Client: The target is the Panacea domain-containing protein from Kocuria palustris.

Target sequence: MSTPESRSVLDVATYILERAEAPMTQRKLHQLCYLAHAWHLAITSRPLFHEPIMAGPDGVWIPALDEALED

Starting minibinder: NKLKGLREKLAKIIFELMIDVVVVPSEEGLERLERVLENADKEERRMIISVMRDIIAEYMSFSPVSEEEKKKLEEAMKILEKFEKES

This is the structural model for those sequences.
């Protein structure tokens, strides 16, 4: 028995951007990915993605998103 | 198992409502929120209402919203209140 939905935070971010149909700030995208992850964990007891989530002075940030968005 | 599948289905619905009701509020999103609540049992309604309220509050704490978006978020809050009173 395997877990079929191993996800990257990049997949989550892409999904959000496609559904939102509009550009958004990098800060907002980070917060939305965290919010999605936190509620998924609360409801299912499993993480939505496994990339690290950091606490910063302006709230949460996700280093993997910073790297992808710079490129 | 069935309980695990139901939790995953609920998490997916809430994530989609986050986008369609909160992030980019739309009439279709509001209609879906109402249908989801109409079809949910009492425990599911309580969870959806609580989670959606928290999502709206948290979103507004870190994102400015236009007057038009604010109006639709207020409509969403009224839908949540309606189903809370019936539950």
């Amino acid at each position: 028995m395997s877990t079929p939905e191993s996800r990257s935070v990049l997949d989550v971010a892409t999904y959000i951007l496609e559904r939102a149909e509009a550009p958004m700030t990098q800060r907002k995208l980070h917060q939305l990915c965290y919010l999605a992850h936190a509620w998924h964990l609360a409801i299912t007891s499993r993480p939505l993605f496994h990339e690290p989530i950091m606490a910063g002075p302006d709230g949460v940030w996700i280093p993997a998103l910073d790297e992808a968005l710079e490129d | 198992n069935k309980l695990k599948g139901l939790r995953e289905k609920l998490a997916k619905i809430i994530f989609e409502l986050m986008i369609d009701v909160v992030v980019v509020p739309s009439e279709e999103g509001l209609e879906r929120l109402e249908r989801v609540l109409e079809n949910a049992d009492k425990e599911e309604r309580r969870m959806i209402i609580s989670v959606m309220r928290d999502i709206i509050a948290e979103y507004m704490s870190f994102s400015p919203v236009s007057e038009e978006e604010k109006k639709k978020l207020e409509e969403a809050m009224k839908i949540l209140e309606k189903f809370e009173k019936e539950s």

Consultant: All structures and binding effects here are computed predictions, not experimental findings.

Client: Could you tell me whether the binder mutations E8V and F15R tend to improve or spoil binding?

Consultant: They are predicted to spoil it badly. In the parent sequence, E8 forms a salt bridge with target R46, and F15 rests against target Y15, I16 and A36. The variant cannot be placed reliably. Losing a charge pair while pushing arginine into a hydrophobic patch could explain that.

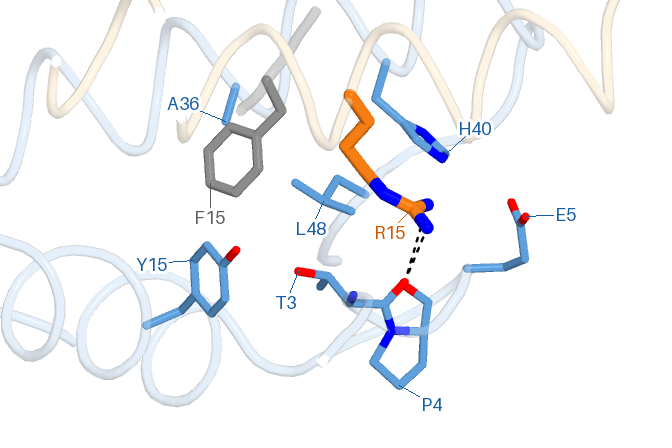
F15R near target Y15, A36 and H40, with the old side chain gray, the new one orange and target residues blue. These views use one predicted model apiece and draw its polar contacts as dashes; a bond that most other predictions lack is treated as absent in the text.

Client: Does the binder bind better with A11S and V51P?

Consultant: No, the prediction is far worse. A11 originally touches target I43 and V51 touches target W39, but no dependable arrangement emerges for the variant. Proline may disrupt the binder's third helix, and serine adds polarity at a nonpolar contact.

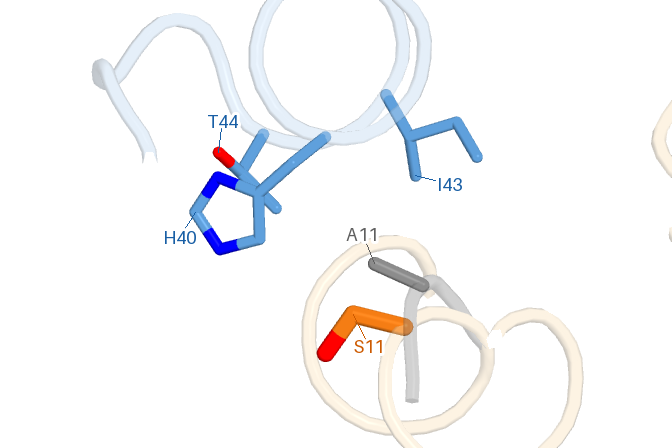
A11S laid onto the parent's pose, near target H40, I43 and T44.

Client: Does the variant with I14Q and V24K lose or gain affinity relative to the parent sequence?

Consultant: It loses a great deal of predicted affinity. Q14 still meets target I43, while loop position 24 trades contact with target A20 for a salt bridge to target E21. That bridge may not repay the loss of two hydrophobic side chains, and binder F15 also leaves target I16.

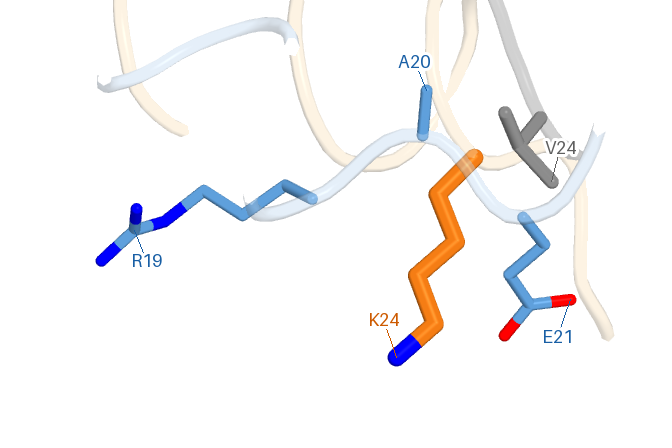
V24K beside target R19, A20 and E21.

Client: Hypothetically, would E8S with E16M make binding worse or better?

Consultant: Far worse, as modelled. S8 only grazes target R46, where E8 makes a salt bridge. Position 16 gives up target R19 for a faint touch on target Y15. Removing two acids near target arginines plausibly weakens the attraction.

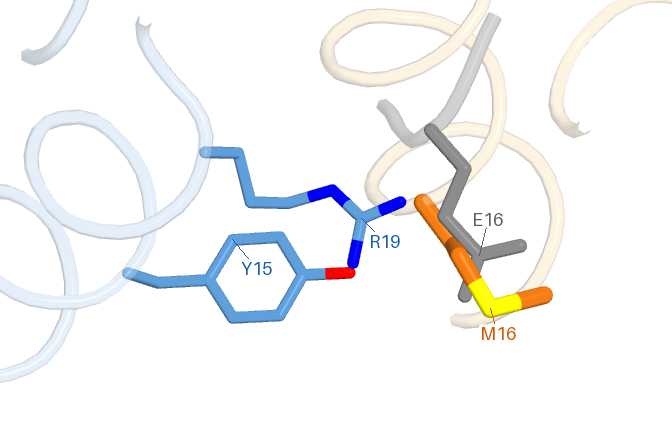
E16M near target Y15 and R19.

Client: How do I19L and V51I change affinity?

Consultant: They are expected to lower it sharply. Binder position 19 keeps target R19 but swaps target I16 for Y15, and I51 reaches target I43 as well as W39. Binder F15 also loses target I16. These modest rearrangements do not readily explain so large a drop.

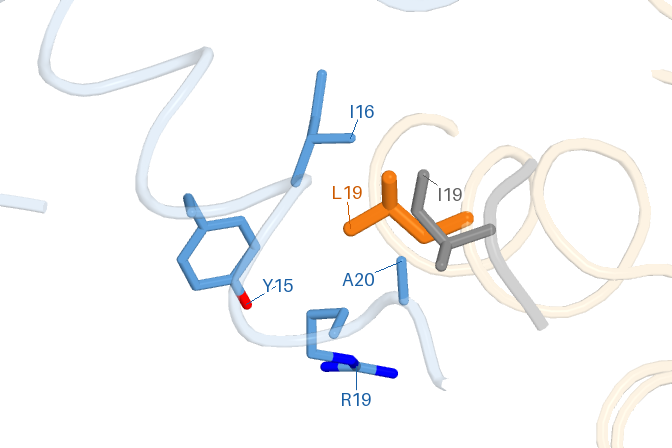
I19L among target Y15, I16, R19 and A20.

Client: Do R7K and E58Q tend to improve or spoil binding?

Consultant: They improve predicted binding, so this variant becomes the parent sequence. K7 only brushes target I43 and T44, whereas R7 lies against I43. Q58, in the third helix, keeps the contact with target L35 and adds packing and a hydrogen bond to target W39. A neutral amide may suit this hydrophobic surface better than a charge, though the step does not separate the mutations.

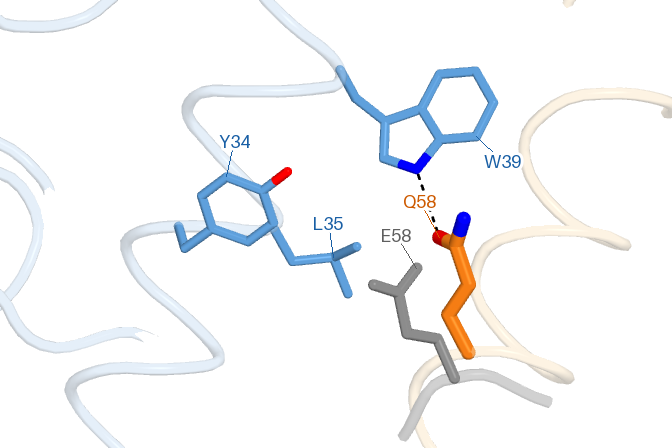
E58Q beside target Y34, L35 and W39.

Client: Does the binder bind better with K4R and A11G?

Consultant: No, it is computed to bind far worse. K4 sits near the like-charged target R46, while R4 finds no lasting partner. G11 replaces alanine's packing against target I43 with glancing contacts to target H40, I43 and T44. Glycine may both leave a gap and loosen the first helix.

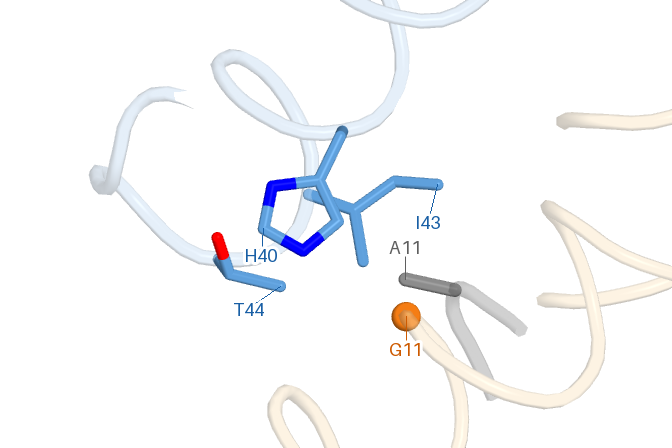
A11G facing target H40, I43 and T44.

Client: Is affinity lost or gained with I14V and E28K?

Consultant: Neither, by the prediction, so the parent sequence stays. The smaller V14 still reaches target I43. Position 28 in the binder's second helix, previously without a steady partner, forms a salt bridge with target E21, but binder D20 loses its bridge to target R19. The gains and losses may cancel.

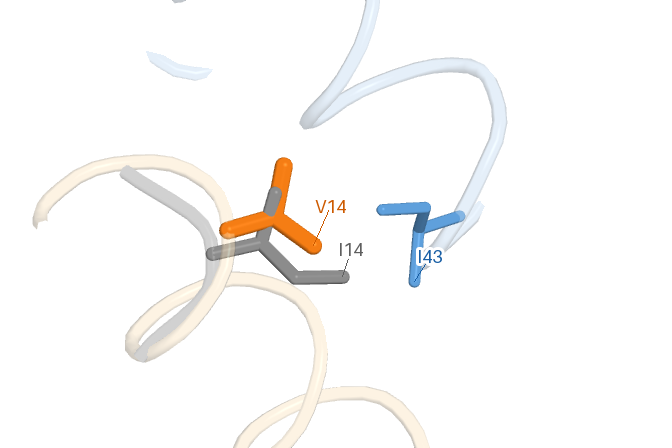
I14V next to target I43.

Client: Would A11V with M18F make this binder worse or better?

Consultant: Worse, in the prediction. V11 touches target W39 and H40 in addition to I43, and F18 adds target L32 to methionine's L35 and A36. However, the binder shifts and its E8 loses the salt bridge to target R46. Extra bulk at one or both positions may displace the helix.

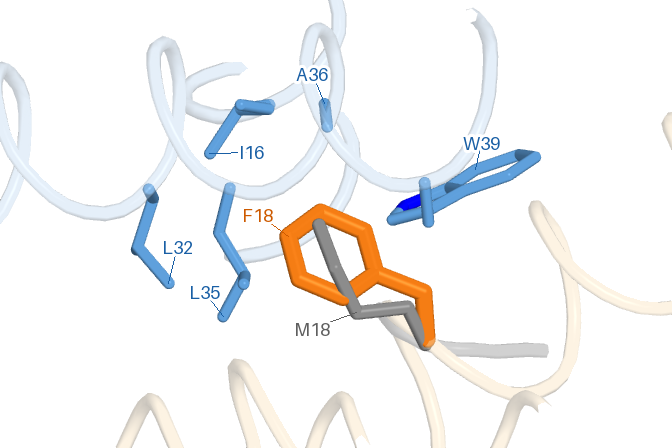
M18F among target I16, L32, L35, A36 and W39.

Client: What do E16A and Y59W do to affinity?

Consultant: They lower predicted affinity greatly. In the parent sequence, E16 scarcely reaches target Y15, while Y59 hydrogen-bonds to target K28 and lies against target K28 and L32. The variant has no trustworthy placement. Tryptophan is larger and lacks tyrosine's hydroxyl, which could matter, but E16A may contribute too.

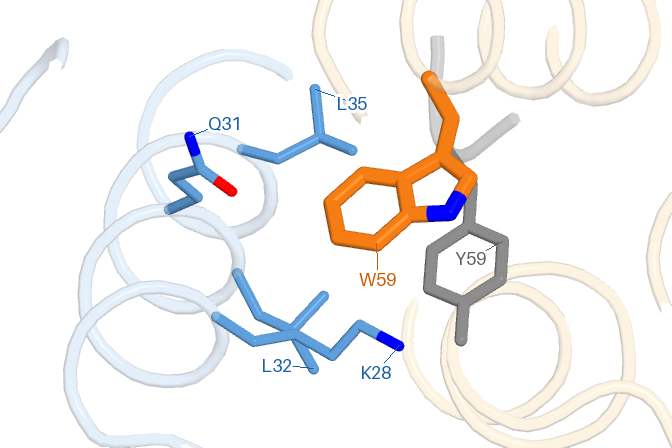
Y59W near target K28, Q31, L32 and L35.

Client: Could you say whether K7R and I55Q improve or spoil binding?

Consultant: They spoil modelled binding severely. Beforehand, K7 skims target I43 and T44, and I55 presses against target W39; afterward, the binding arrangement is uncertain. Since K7R merely restores the starting residue, the likelier cause is putting a polar side chain in place of I55.

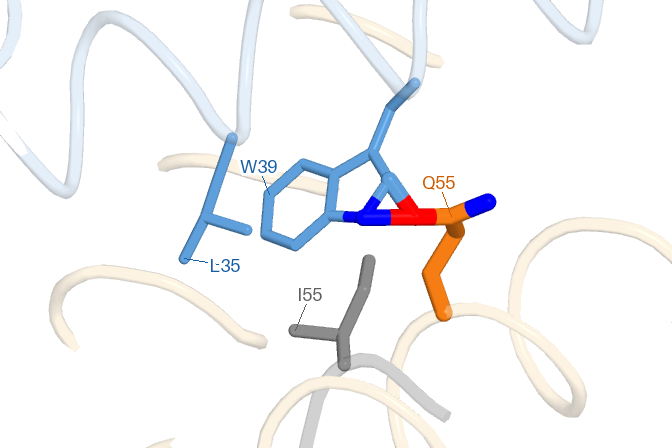
I55Q near target L35 and W39.

Client: Is binding better with D54A and Q58T?

Consultant: No, it is predicted to be far worse. Both original residues contact target W39, with Q58 also hydrogen-bonding to it and touching target L35. The variant yields no reliable complex. Threonine is shorter than glutamine and less suited to a helix, so it may fail to reach W39 while alanine trims the neighboring contact.

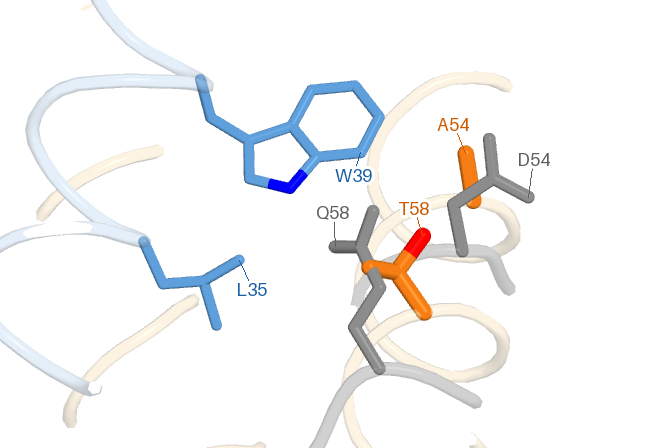
Q58T and D54A near target L35 and W39.

Client: Does the M18F and P64E variant lose or gain affinity?

Consultant: It gains predicted affinity and becomes the parent sequence. F18 again adds target L32 to its contacts with L35 and A36. In the loop after the third helix, P64 has no steady partner, whereas E64 hydrogen-bonds to target T25 and lies against target R27. Phenylalanine can apparently fit, which casts suspicion on A11V in the earlier pairing, but neither mutation here can take sole credit.

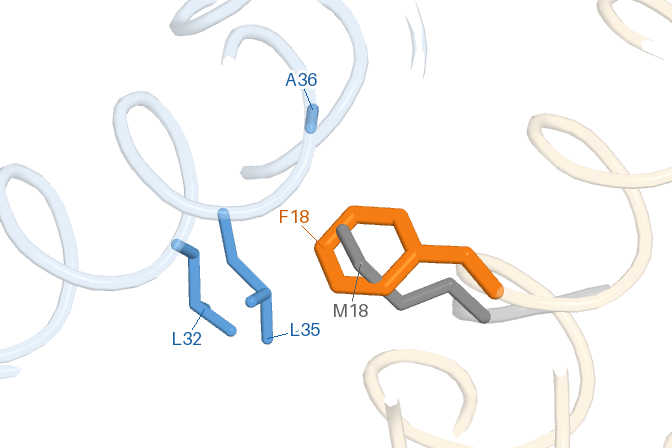
M18F beside target L32, L35 and A36.

Client: Hypothetically, would V24N and E28K make binding worse or better?

Consultant: Worse, as computed. V24 now rests on target R19; N24 instead hydrogen-bonds to the backbone of target R19 and E21 and touches target A20 and E21. Position 28 has no steady contact before or after. Binder D20 loses its salt bridge to target R19 and binder V23 leaves that arginine, which may outweigh the new bonds.

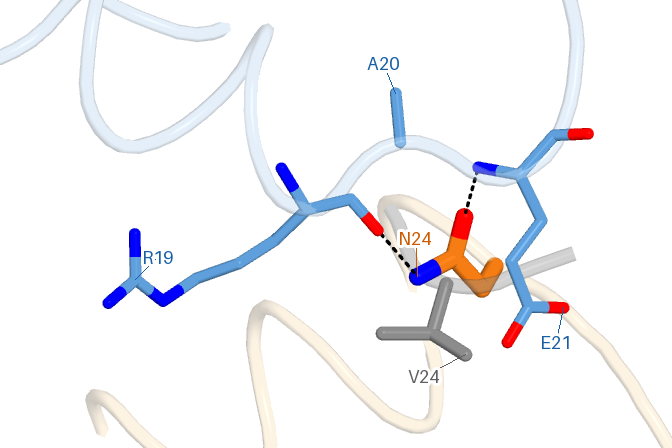
V24N beside target R19, A20 and E21.

Client: How does V24N change affinity when paired with K78E?

Consultant: The pair is expected to lower it. N24 makes the same backbone bonds, and binder D20 and V23 again lose target R19. Position 78, in the binder's fourth helix, has no lasting target contact either way. The repeated pattern points toward V24N, although it never appears alone.

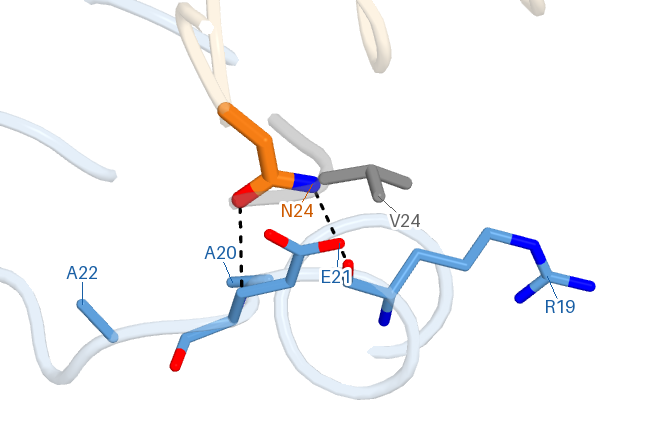
V24N near target R19, A20, E21 and A22.

Client: Do L10A and E81K tend to improve or spoil binding?

Consultant: They are predicted to spoil it badly. L10 touches target I43 in the parent sequence, and A10 loses that contact. Binder position 81 has no steady partner as either residue. Farther along, binder V23 loses target I16 and R19, and binder P25 loses target A20, so leucine may help seat the whole first helix. An effect of the charge reversal remains possible.

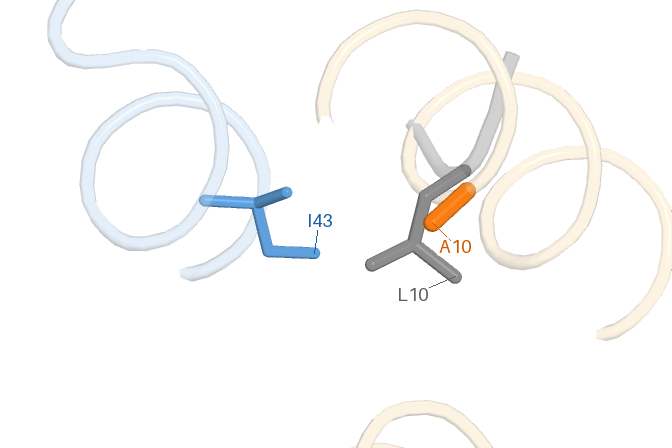
L10A near target I43.

Client: Does the binder bind better with F18Y and D54A?

Consultant: No, modelled binding is worse. Y18 keeps phenylalanine's contacts with target L32, L35 and A36 and adds a hydrogen bond to the L32 backbone, while A54 still touches target W39. Binder V23 moves from target I16, R19 and A20 to L32. Burying a hydroxyl may cost more than its bond returns, though D54A could share the blame.

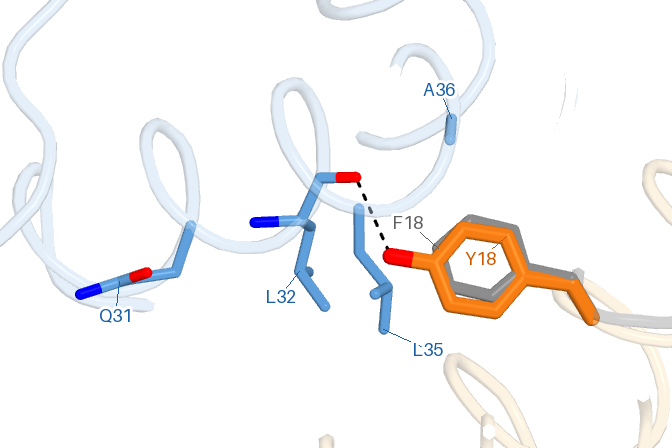
F18Y among target Q31, L32, L35 and A36.

Client: Which design comes out best overall?

Consultant: The one carrying R7K, M18F, E58Q and P64E. It is predicted to bind better than the start, with a confidently modelled interface.

Final sequence: NKLKGLKEKLAKIIFELFIDVVVVPSEEGLERLERVLENADKEERRMIISVMRDIIAQYMSFSEVSEEEKKKLEEAMKILEKFEKES

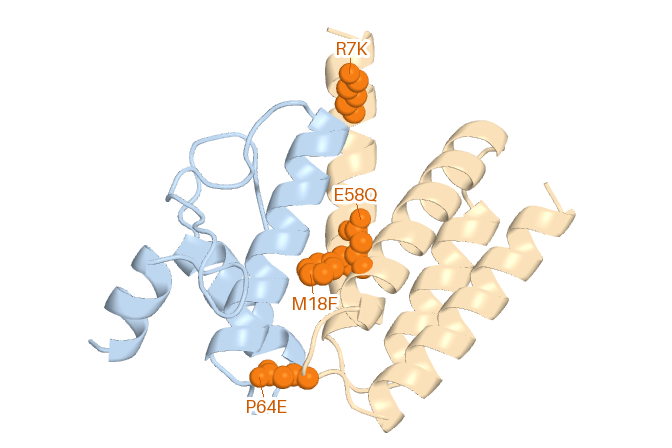
The final complex, with the target pale blue, the binder pale orange and the side chains changed by R7K, M18F, E58Q and P64E as orange spheres.

Client: What does this target want from a binder?

Consultant: The predictions favor a hydrophobic face on the binder's first helix. L10, a small A11 and I14 gather around target I43, with valine apparently tolerated at 14. Aromatic F15 and F18 cover target Y15, L32, L35 and A36, while I19, V23 and V24 lie along the target's stretch from Y15 to A20. On the third helix, V51, I55 and a neutral, hydrogen-bonding Q58 surround target W39 alongside D54, and Y59 engages target K28 and L32.

Around that core they favor acidic binder residues: E8 for target R46, E16 and D20 for target R19, E64 for target T25 and R27, and E69 for target K28.

They disfavor charged or polar replacements for the hydrophobic residues, proline or glycine within the contacting helices, and extra bulk at binder positions 11 and 59. Even conservative swaps can fare poorly, and a new hydrogen bond may not pay if it displaces existing contacts. Because every step pairs two mutations, these preferences for single positions remain inferences.